# Interface mutations in a nanobody designed against a heavy metal transport/detoxification protein

The target is a heavy metal transport/detoxification protein from Actinomycetes.

Target sequence: MSQTTTFGVDGMTCGNCVKHVTSELEALPGVTDVQVDLVVGGSSRVTVTSQDPLSDEAVAGAVDEAGYAVTPRRSLL

Starting nanobody, numbered sequentially rather than by an antibody scheme: QVQLQESGGGLVQPGGSLRLSCAASGTSLSRSALGWYRQAPGKERELVASILIDGSTYYAESVEGRFTISRDNVKNTLYLQMNSLKPEDTAMYYCRDYRNQSWGQGTQVTVSS

Here is the predicted structure of the unmutated complex.
Amino acid sequence: MSQTTTFGVDGMTCGNCVKHVTSELEALPGVTDVQVDLVVGGSSRVTVTSQDPLSDEAVAGAVDEAGYAVTPRRSLL
Amino acid sequence: QVQLQESGGGLVQPGGSLRLSCAASGTSLSRSALGWYRQAPGKERELVASILIDGSTYYAESVEGRFTISRDNVKNTLYLQMNSLKPEDTAMYYCRDYRNQSWGQGTQVTVSS
Repeated sequence: MSQTTTFGVDGMTCGNCVKHVTSELEALPGVTDVQVDLVVGGSSRVTVTSQDPLSDEAVAGAVDEAGYAVTPRRSLL
Repeated sequence: QVQLQESGGGLVQPGGSLRLSCAASGTSLSRSALGWYRQAPGKERELVASILIDGSTYYAESVEGRFTISRDNVKNTLYLQMNSLKPEDTAMYYCRDYRNQSWGQGTQVTVSS
């Protein structure tokens, strides 16, 4: 059963930036797809498809390894 | 506690140069994707340049070829070298640490005769 996880990441600007984030996410066990709705200068939306549910720690760690952070829902106030 | 402090702004003539600095404390800039933003009066804040953890760079079209982003990991400082400055570059300039989700306080750049 496929799972999807959606979150924000600030600061992605181009294909190279997206590749950095998506490569770290794709390296997580069971990930089958990563889609990015790029918003240059703002918060881009990332959707990860995986075979099993991803822990918040795994997602945050992958994004952190790329040099970014997962955007909390409330931080958009 | 992550703190970012910009400096290096000022008044400069068209065609002139300035180097902005963003000194960080409470974090290592080498682990973060980083950016410079600017906001002119009455306009939205816009991305000017960014540098990734691997050192690759991005520039807005309006500054390509004139501005250079760089990072000094020993001094834990982000730089923006601004050459061939134009009046449209007038703005408050902010540094951004994407990993720590931190902003600097801003430094004013004014390009005027």

All structures and effects described here come from computation, and none has been measured experimentally.

## Contacts around target H20 and Y68

The first mutant carries D54Y, replacing a CDR2 aspartate that lies against target H20 and hydrogen-bonds to it. Against the target, D54Y makes for a worse predicted binder, so the starting design remains the baseline, the best design so far. The mutant cannot be placed reliably on the target, which leaves the cause unresolved.

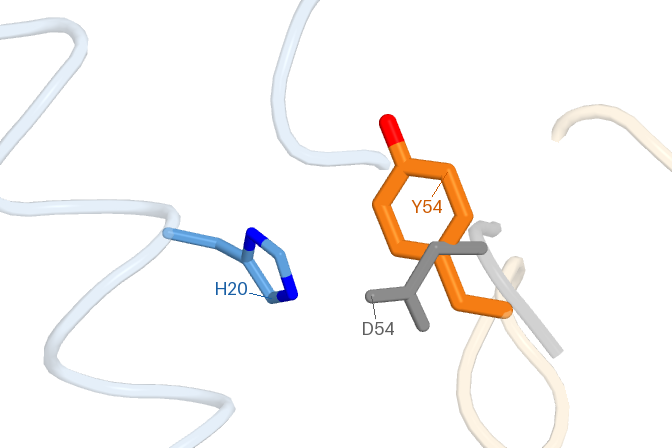
D54Y beside target H20, with the old side chain in gray, the new one in orange and target residues in blue. The close-ups each come from a single predicted structure, whose polar contacts are dashed; the text goes by what most predictions agree on, which may be fewer bonds.

Y98I replaces a CDR3 tyrosine that rests on target D10, G11 and Y68. The mutation is predicted to be unfavorable for binding and is not kept. No dependable bound structure emerges, but a branched side chain may cover the backbone around target G11 less well than a flat ring.

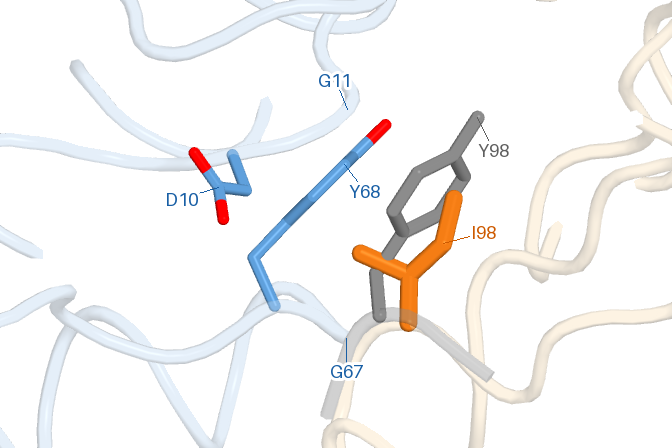
Y98I with target D10, G11, G67 and Y68.

The next mutant pairs Y98F, at that same tyrosine, with S56Q, at a CDR2 serine lacking any consistent target contact. Its predicted affinity exceeds that of the baseline, and both mutations are carried forward. Binder Q56 reaches target N16 and hydrogen-bonds to it, while F98 keeps the tyrosine's partners. The hydroxyl appears dispensable, although the gain cannot be assigned to either mutation alone.

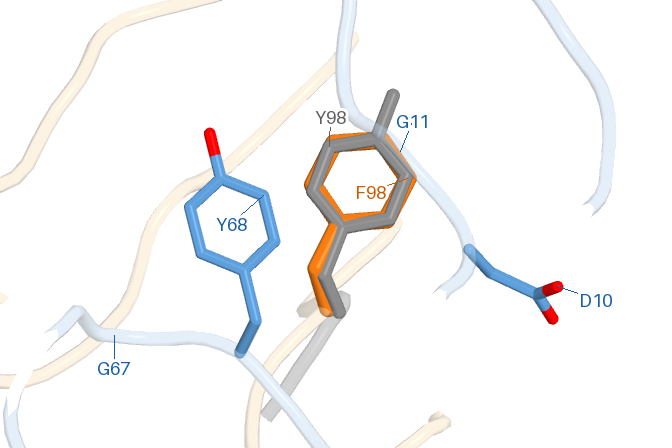
Y98F with target D10, G11, G67 and Y68.

L52H changes a CDR2 leucine that touches target N16 and C17 in the baseline. It makes for a better binder in the prediction and is retained. Binder H52 sits against target H20 and Y68 and forms a hydrogen bond with Y68. An imidazole probably suits this partly polar surface because it offers both packing and hydrogen bonding.

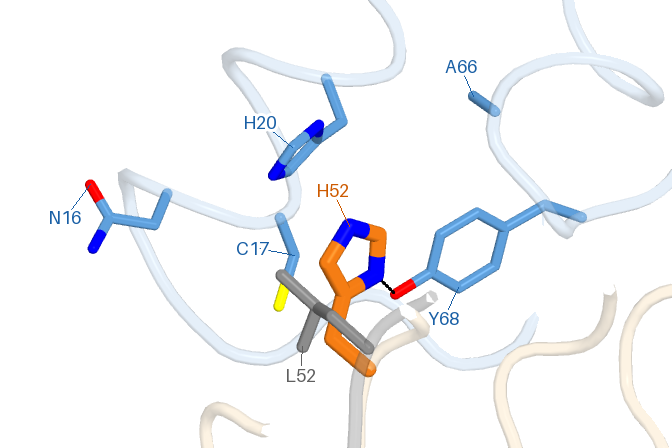
L52H among target N16, C17, H20, A66 and Y68.

## The CDR2 and CDR3 loops

I53G and D54N alter neighboring CDR2 residues: the isoleucine grazes target E65, A66 and G67, and the aspartate hydrogen-bonds to target H20. The pair is computed to be unfavorable for binding and is dropped. Binder N54 preserves the hydrogen bond, but G53 has no persistent contact and F98 loses touch with target Y68. Glycine may loosen the loop, though the lost charge could also matter.

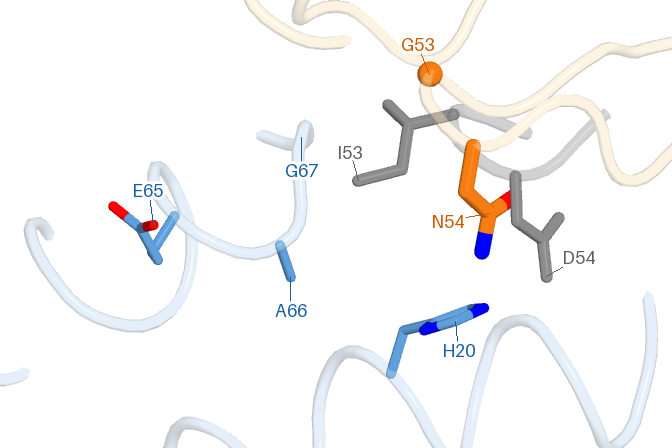
I53G and D54N near target H20, E65, A66 and G67.

Q56L replaces the glutamine bonded to target N16, and the accompanying R96P replaces a CDR3 arginine that forms a salt bridge with target D10. The predicted affinity falls far below that of the baseline, which stands. No reliable complex is obtained. Neither new side chain can reproduce the old polar interaction, and proline may also distort the base of CDR3.

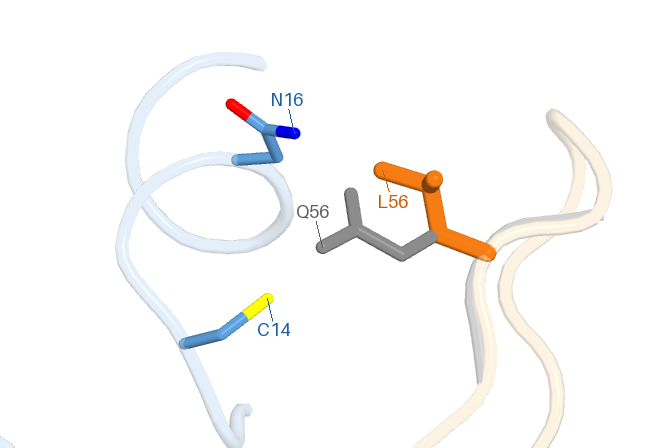
Q56L near target C14 and N16, with the mutant laid onto the earlier design's pose.

R99T shortens a CDR3 arginine that lies along target D64, G67 and Y68 and forms a salt bridge with D64. It makes for a much worse predicted binder and is discarded. The mutant's position on the target is uncertain. Threonine has neither the reach nor the charge of arginine, so packing and ion pairing are probably lost together.

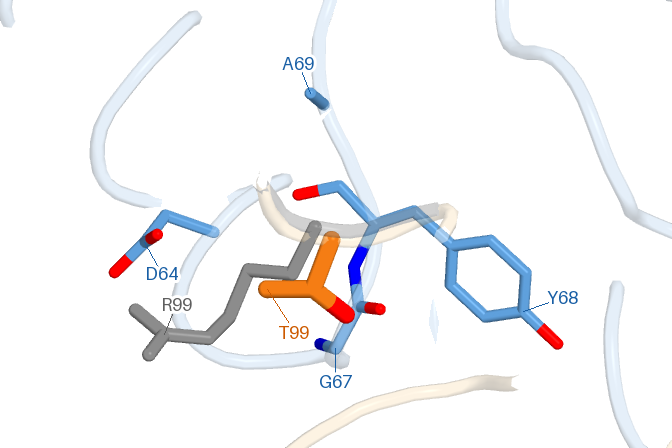
R99T near target D64, G67, Y68 and A69, with the mutant superposed on the earlier design's pose.

Q56H and F98G change the binder residues that meet target N16 and the target D10, G11 and Y68 patch, respectively. Together they are predicted to be strongly unfavorable for binding, and neither is kept. The modelling settles on no trustworthy arrangement. Removing the ring plausibly leaves a gap at the interface, but a cost from the histidine cannot be excluded.

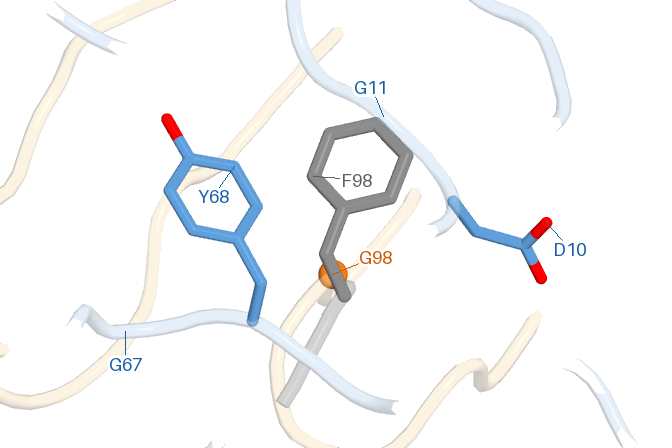
F98G with target D10, G11, G67 and Y68.

## The target helices and adjoining loops

R31N replaces a CDR1 arginine salt-bridged to target D64, while I53Y enlarges the residue that skims target E65 through G67. The computed affinity roughly equals that of the baseline, which is unchanged. Binder N31 only brushes target G67, whereas Y53 covers target A66 and G67 and hydrogen-bonds to the E65 backbone. Binder H52 shifts its hydrogen bond from target Y68 to the A66 backbone. The new contacts may offset the lost salt bridge.

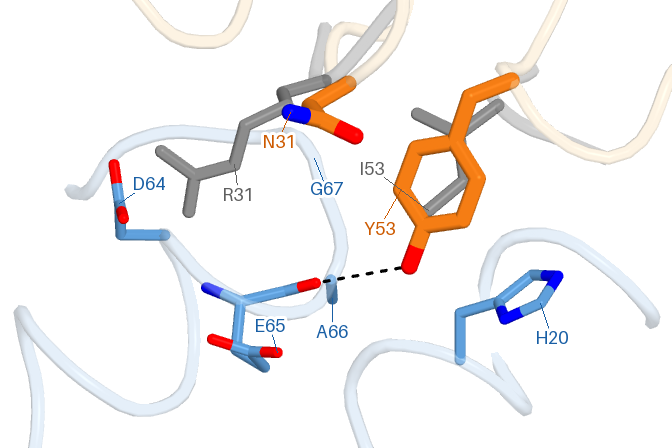
R31N and I53Y near target H20 and D64 through G67.

S32D and D54S affect a CDR1 serine in marginal contact with target G67 and the aspartate bonded to target H20. They make for a worse binder in the model and are set aside. Binder D32 gains no contact, S54 no longer engages H20, and target Y68 loses its hydrogen bond with binder H52 and its contact with F98. These losses may explain the result, as might placing a carboxylate near the acidic target helix.

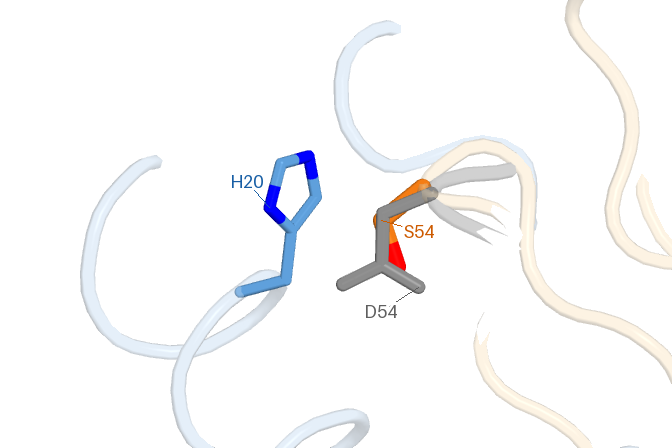
D54S beside target H20.

R31E reverses the charge paired with target D64, and H52N replaces the histidine that meets target H20 and Y68. The combination is predicted to be about neutral for binding and is not adopted. The salt bridge disappears and binder N52 rests on target C17 instead. Meanwhile, binder S50 gains a hydrogen bond to target T13, and binder I53 and D54 settle against target H20. This rearrangement may compensate, and the R31 salt bridge again looks expendable.

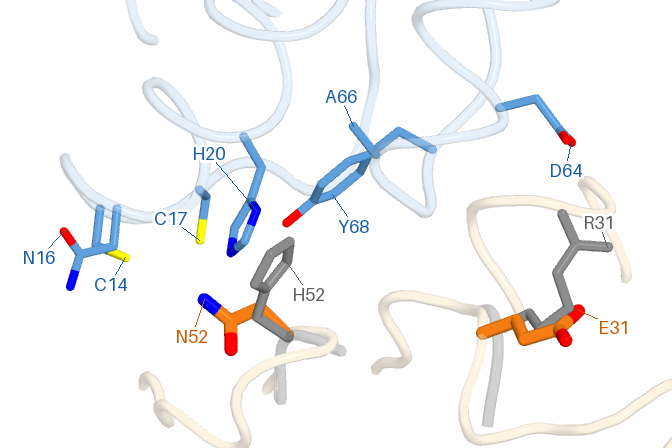
R31E and H52N with target residues including C17, H20, D64 and Y68.

S50Y and R96Y place tyrosines at a CDR2 serine that lightly touches target T13 and at the arginine paired with target D10. The expected affinity trails that of the baseline by a wide margin, and the mutant is dropped. Without a credible bound structure, crowding at position 50 and loss of the salt bridge are both possible causes.

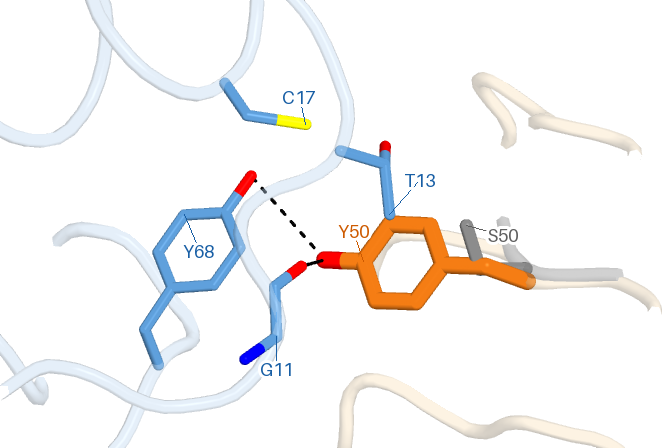
S50Y among target G11, T13, C17 and Y68.

I53L and D54Y replace the isoleucine at the edge of target E65 through G67 and the aspartate hydrogen-bonded to target H20. They make for a better predicted binder, which becomes the baseline. Binder L53 lies on target A66 and G67, and Y54 lies on target H20. Binder H52 leaves H20 and gains a hydrogen bond to target T13, while Q56 loses its hydrogen bond to target N16 and F98 its contact with target Y68. Since D54Y alone fares worse in the starting design, its effect seems to depend on L53, on the mutations adopted earlier, or on both.

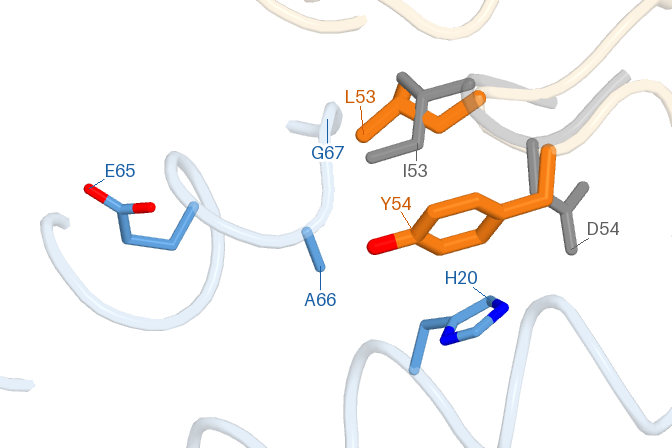
I53L and D54Y near target H20, E65, A66 and G67.

## The surface around target G11, T13 and Y68

Q56Y and F98Q change a glutamine resting on target N16 and a phenylalanine resting on target D10 and G11. The pair is computed to be highly unfavorable for binding and is rejected. Binder Y56 still touches N16, but Q98 contacts G11 and Y68 without D10, and binder H52 loses its hydrogen bonds to target T13 and Y68. A flexible amide probably seats the binder less well than a ring at position 98, although the mutations are not separated.

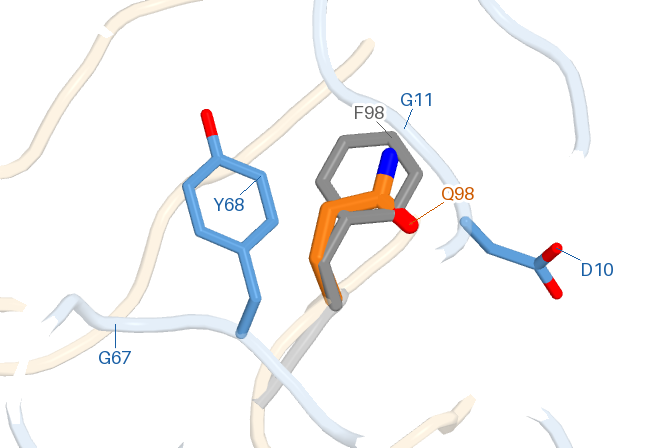
F98Q with target D10, G11, G67 and Y68.

H52L restores the original leucine where histidine now hydrogen-bonds to target T13 and Y68 and lies against C17 and Y68. The predicted affinity is far below that of the baseline, so histidine stays. Leucine returns to target N16 and C17, and binder Q56 regains its hydrogen bond to N16. That recovery apparently cannot replace the histidine's polar contacts, which seem to matter more in the remodelled loop.

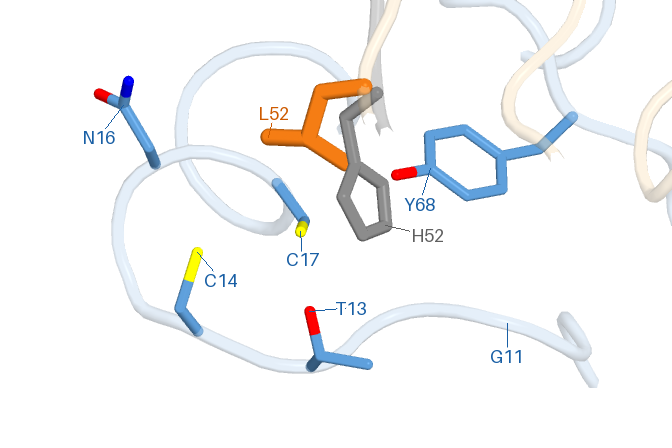
H52L among target G11, T13, C14, N16, C17 and Y68.

Y58N replaces a CDR2 tyrosine that spans target T13 and V40. It makes for a worse modelled binder and is not kept. Binder N58 hydrogen-bonds to T13 and touches target C14, but no longer reaches V40. The ring's nonpolar packing is likely worth more than the new hydrogen bond.

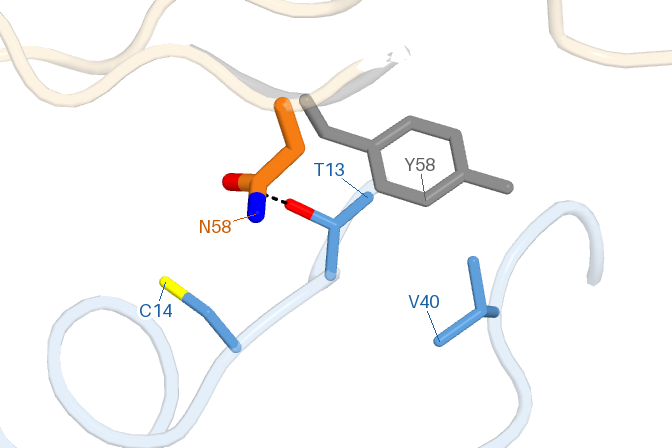
Y58N beside target T13, C14 and V40.

Y54R and Y58R replace the tyrosines lying on target H20 and on target T13 and V40, respectively. They are predicted to be very unfavorable for binding, and the baseline holds. Binder R54 stays on H20, while R58 bonds to the T13 backbone but leaves V40. Binder H52 also loses its hydrogen bonds to target T13 and Y68. Flexible cations may be poor substitutes for rings on these largely uncharged patches.

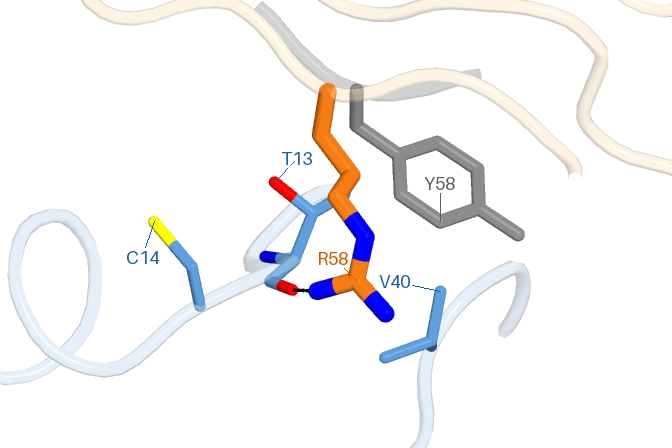
Y58R beside target T13, C14 and V40.

A33W enlarges a CDR1 alanine that sits against target Y68 and shares a backbone-to-backbone hydrogen bond with target G67. The computed affinity trails far behind that of the baseline, and alanine is retained. No convincing complex is predicted, probably because the closely apposed backbones leave no room for an indole.

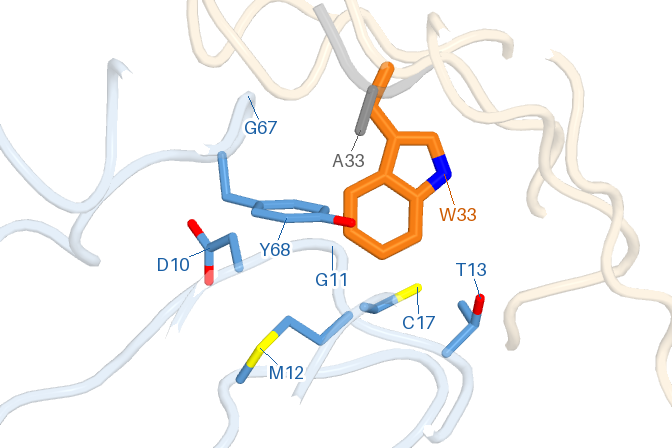
A33W among target D10 through T13, C17, G67 and Y68.

## The interface as a whole

The best design carries L52H, I53L, D54Y, S56Q and Y98F. It is predicted to bind far better than the starting nanobody, and its interface is modelled with confidence.

Final sequence: QVQLQESGGGLVQPGGSLRLSCAASGTSLSRSALGWYRQAPGKERELVASIHLYGQTYYAESVEGRFTISRDNVKNTLYLQMNSLKPEDTAMYYCRDFRNQSWGQGTQVTVSS

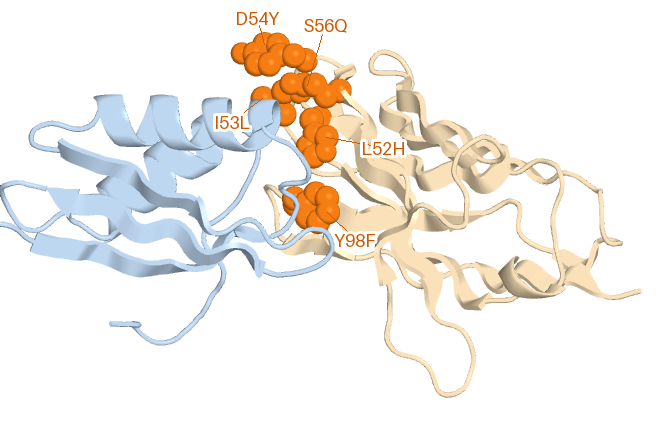
The final complex, with the target in pale blue, the binder in pale orange and side chains that differ from the start as orange spheres.

The predictions favor a CDR3 that answers the target's acidic residues with arginines: R99 for target D64 and R96 for target D10, although only R99 is tested alone. Between them, they favor an aromatic ring at position 98 over target D10 and G11, with no need for a hydroxyl. In CDR1, a small residue at position 33 suits the backbone contact with target G67, whereas position 31 appears tolerant.

In CDR2, the predictions favor histidine at position 52 for hydrogen bonds to target T13 and Y68, and tyrosine at position 58 across target T13 and V40. Binder L53 on target A66 and G67 and Y54 on target H20 are supported as a pair, and Q56 on target N16 is supported in combination with F98. Framework L47 on target G41 and CDR3 Q101 on target A69 complete the interface but are untested.

The predictions argue against bulk at position 33, a short neutral residue at position 99 and loss of the rings at positions 58 and 98. Less certainly, they disfavor bulk at position 50 and glycine at position 53. A new hydrogen bond does not by itself improve predicted binding when it comes at the cost of packing.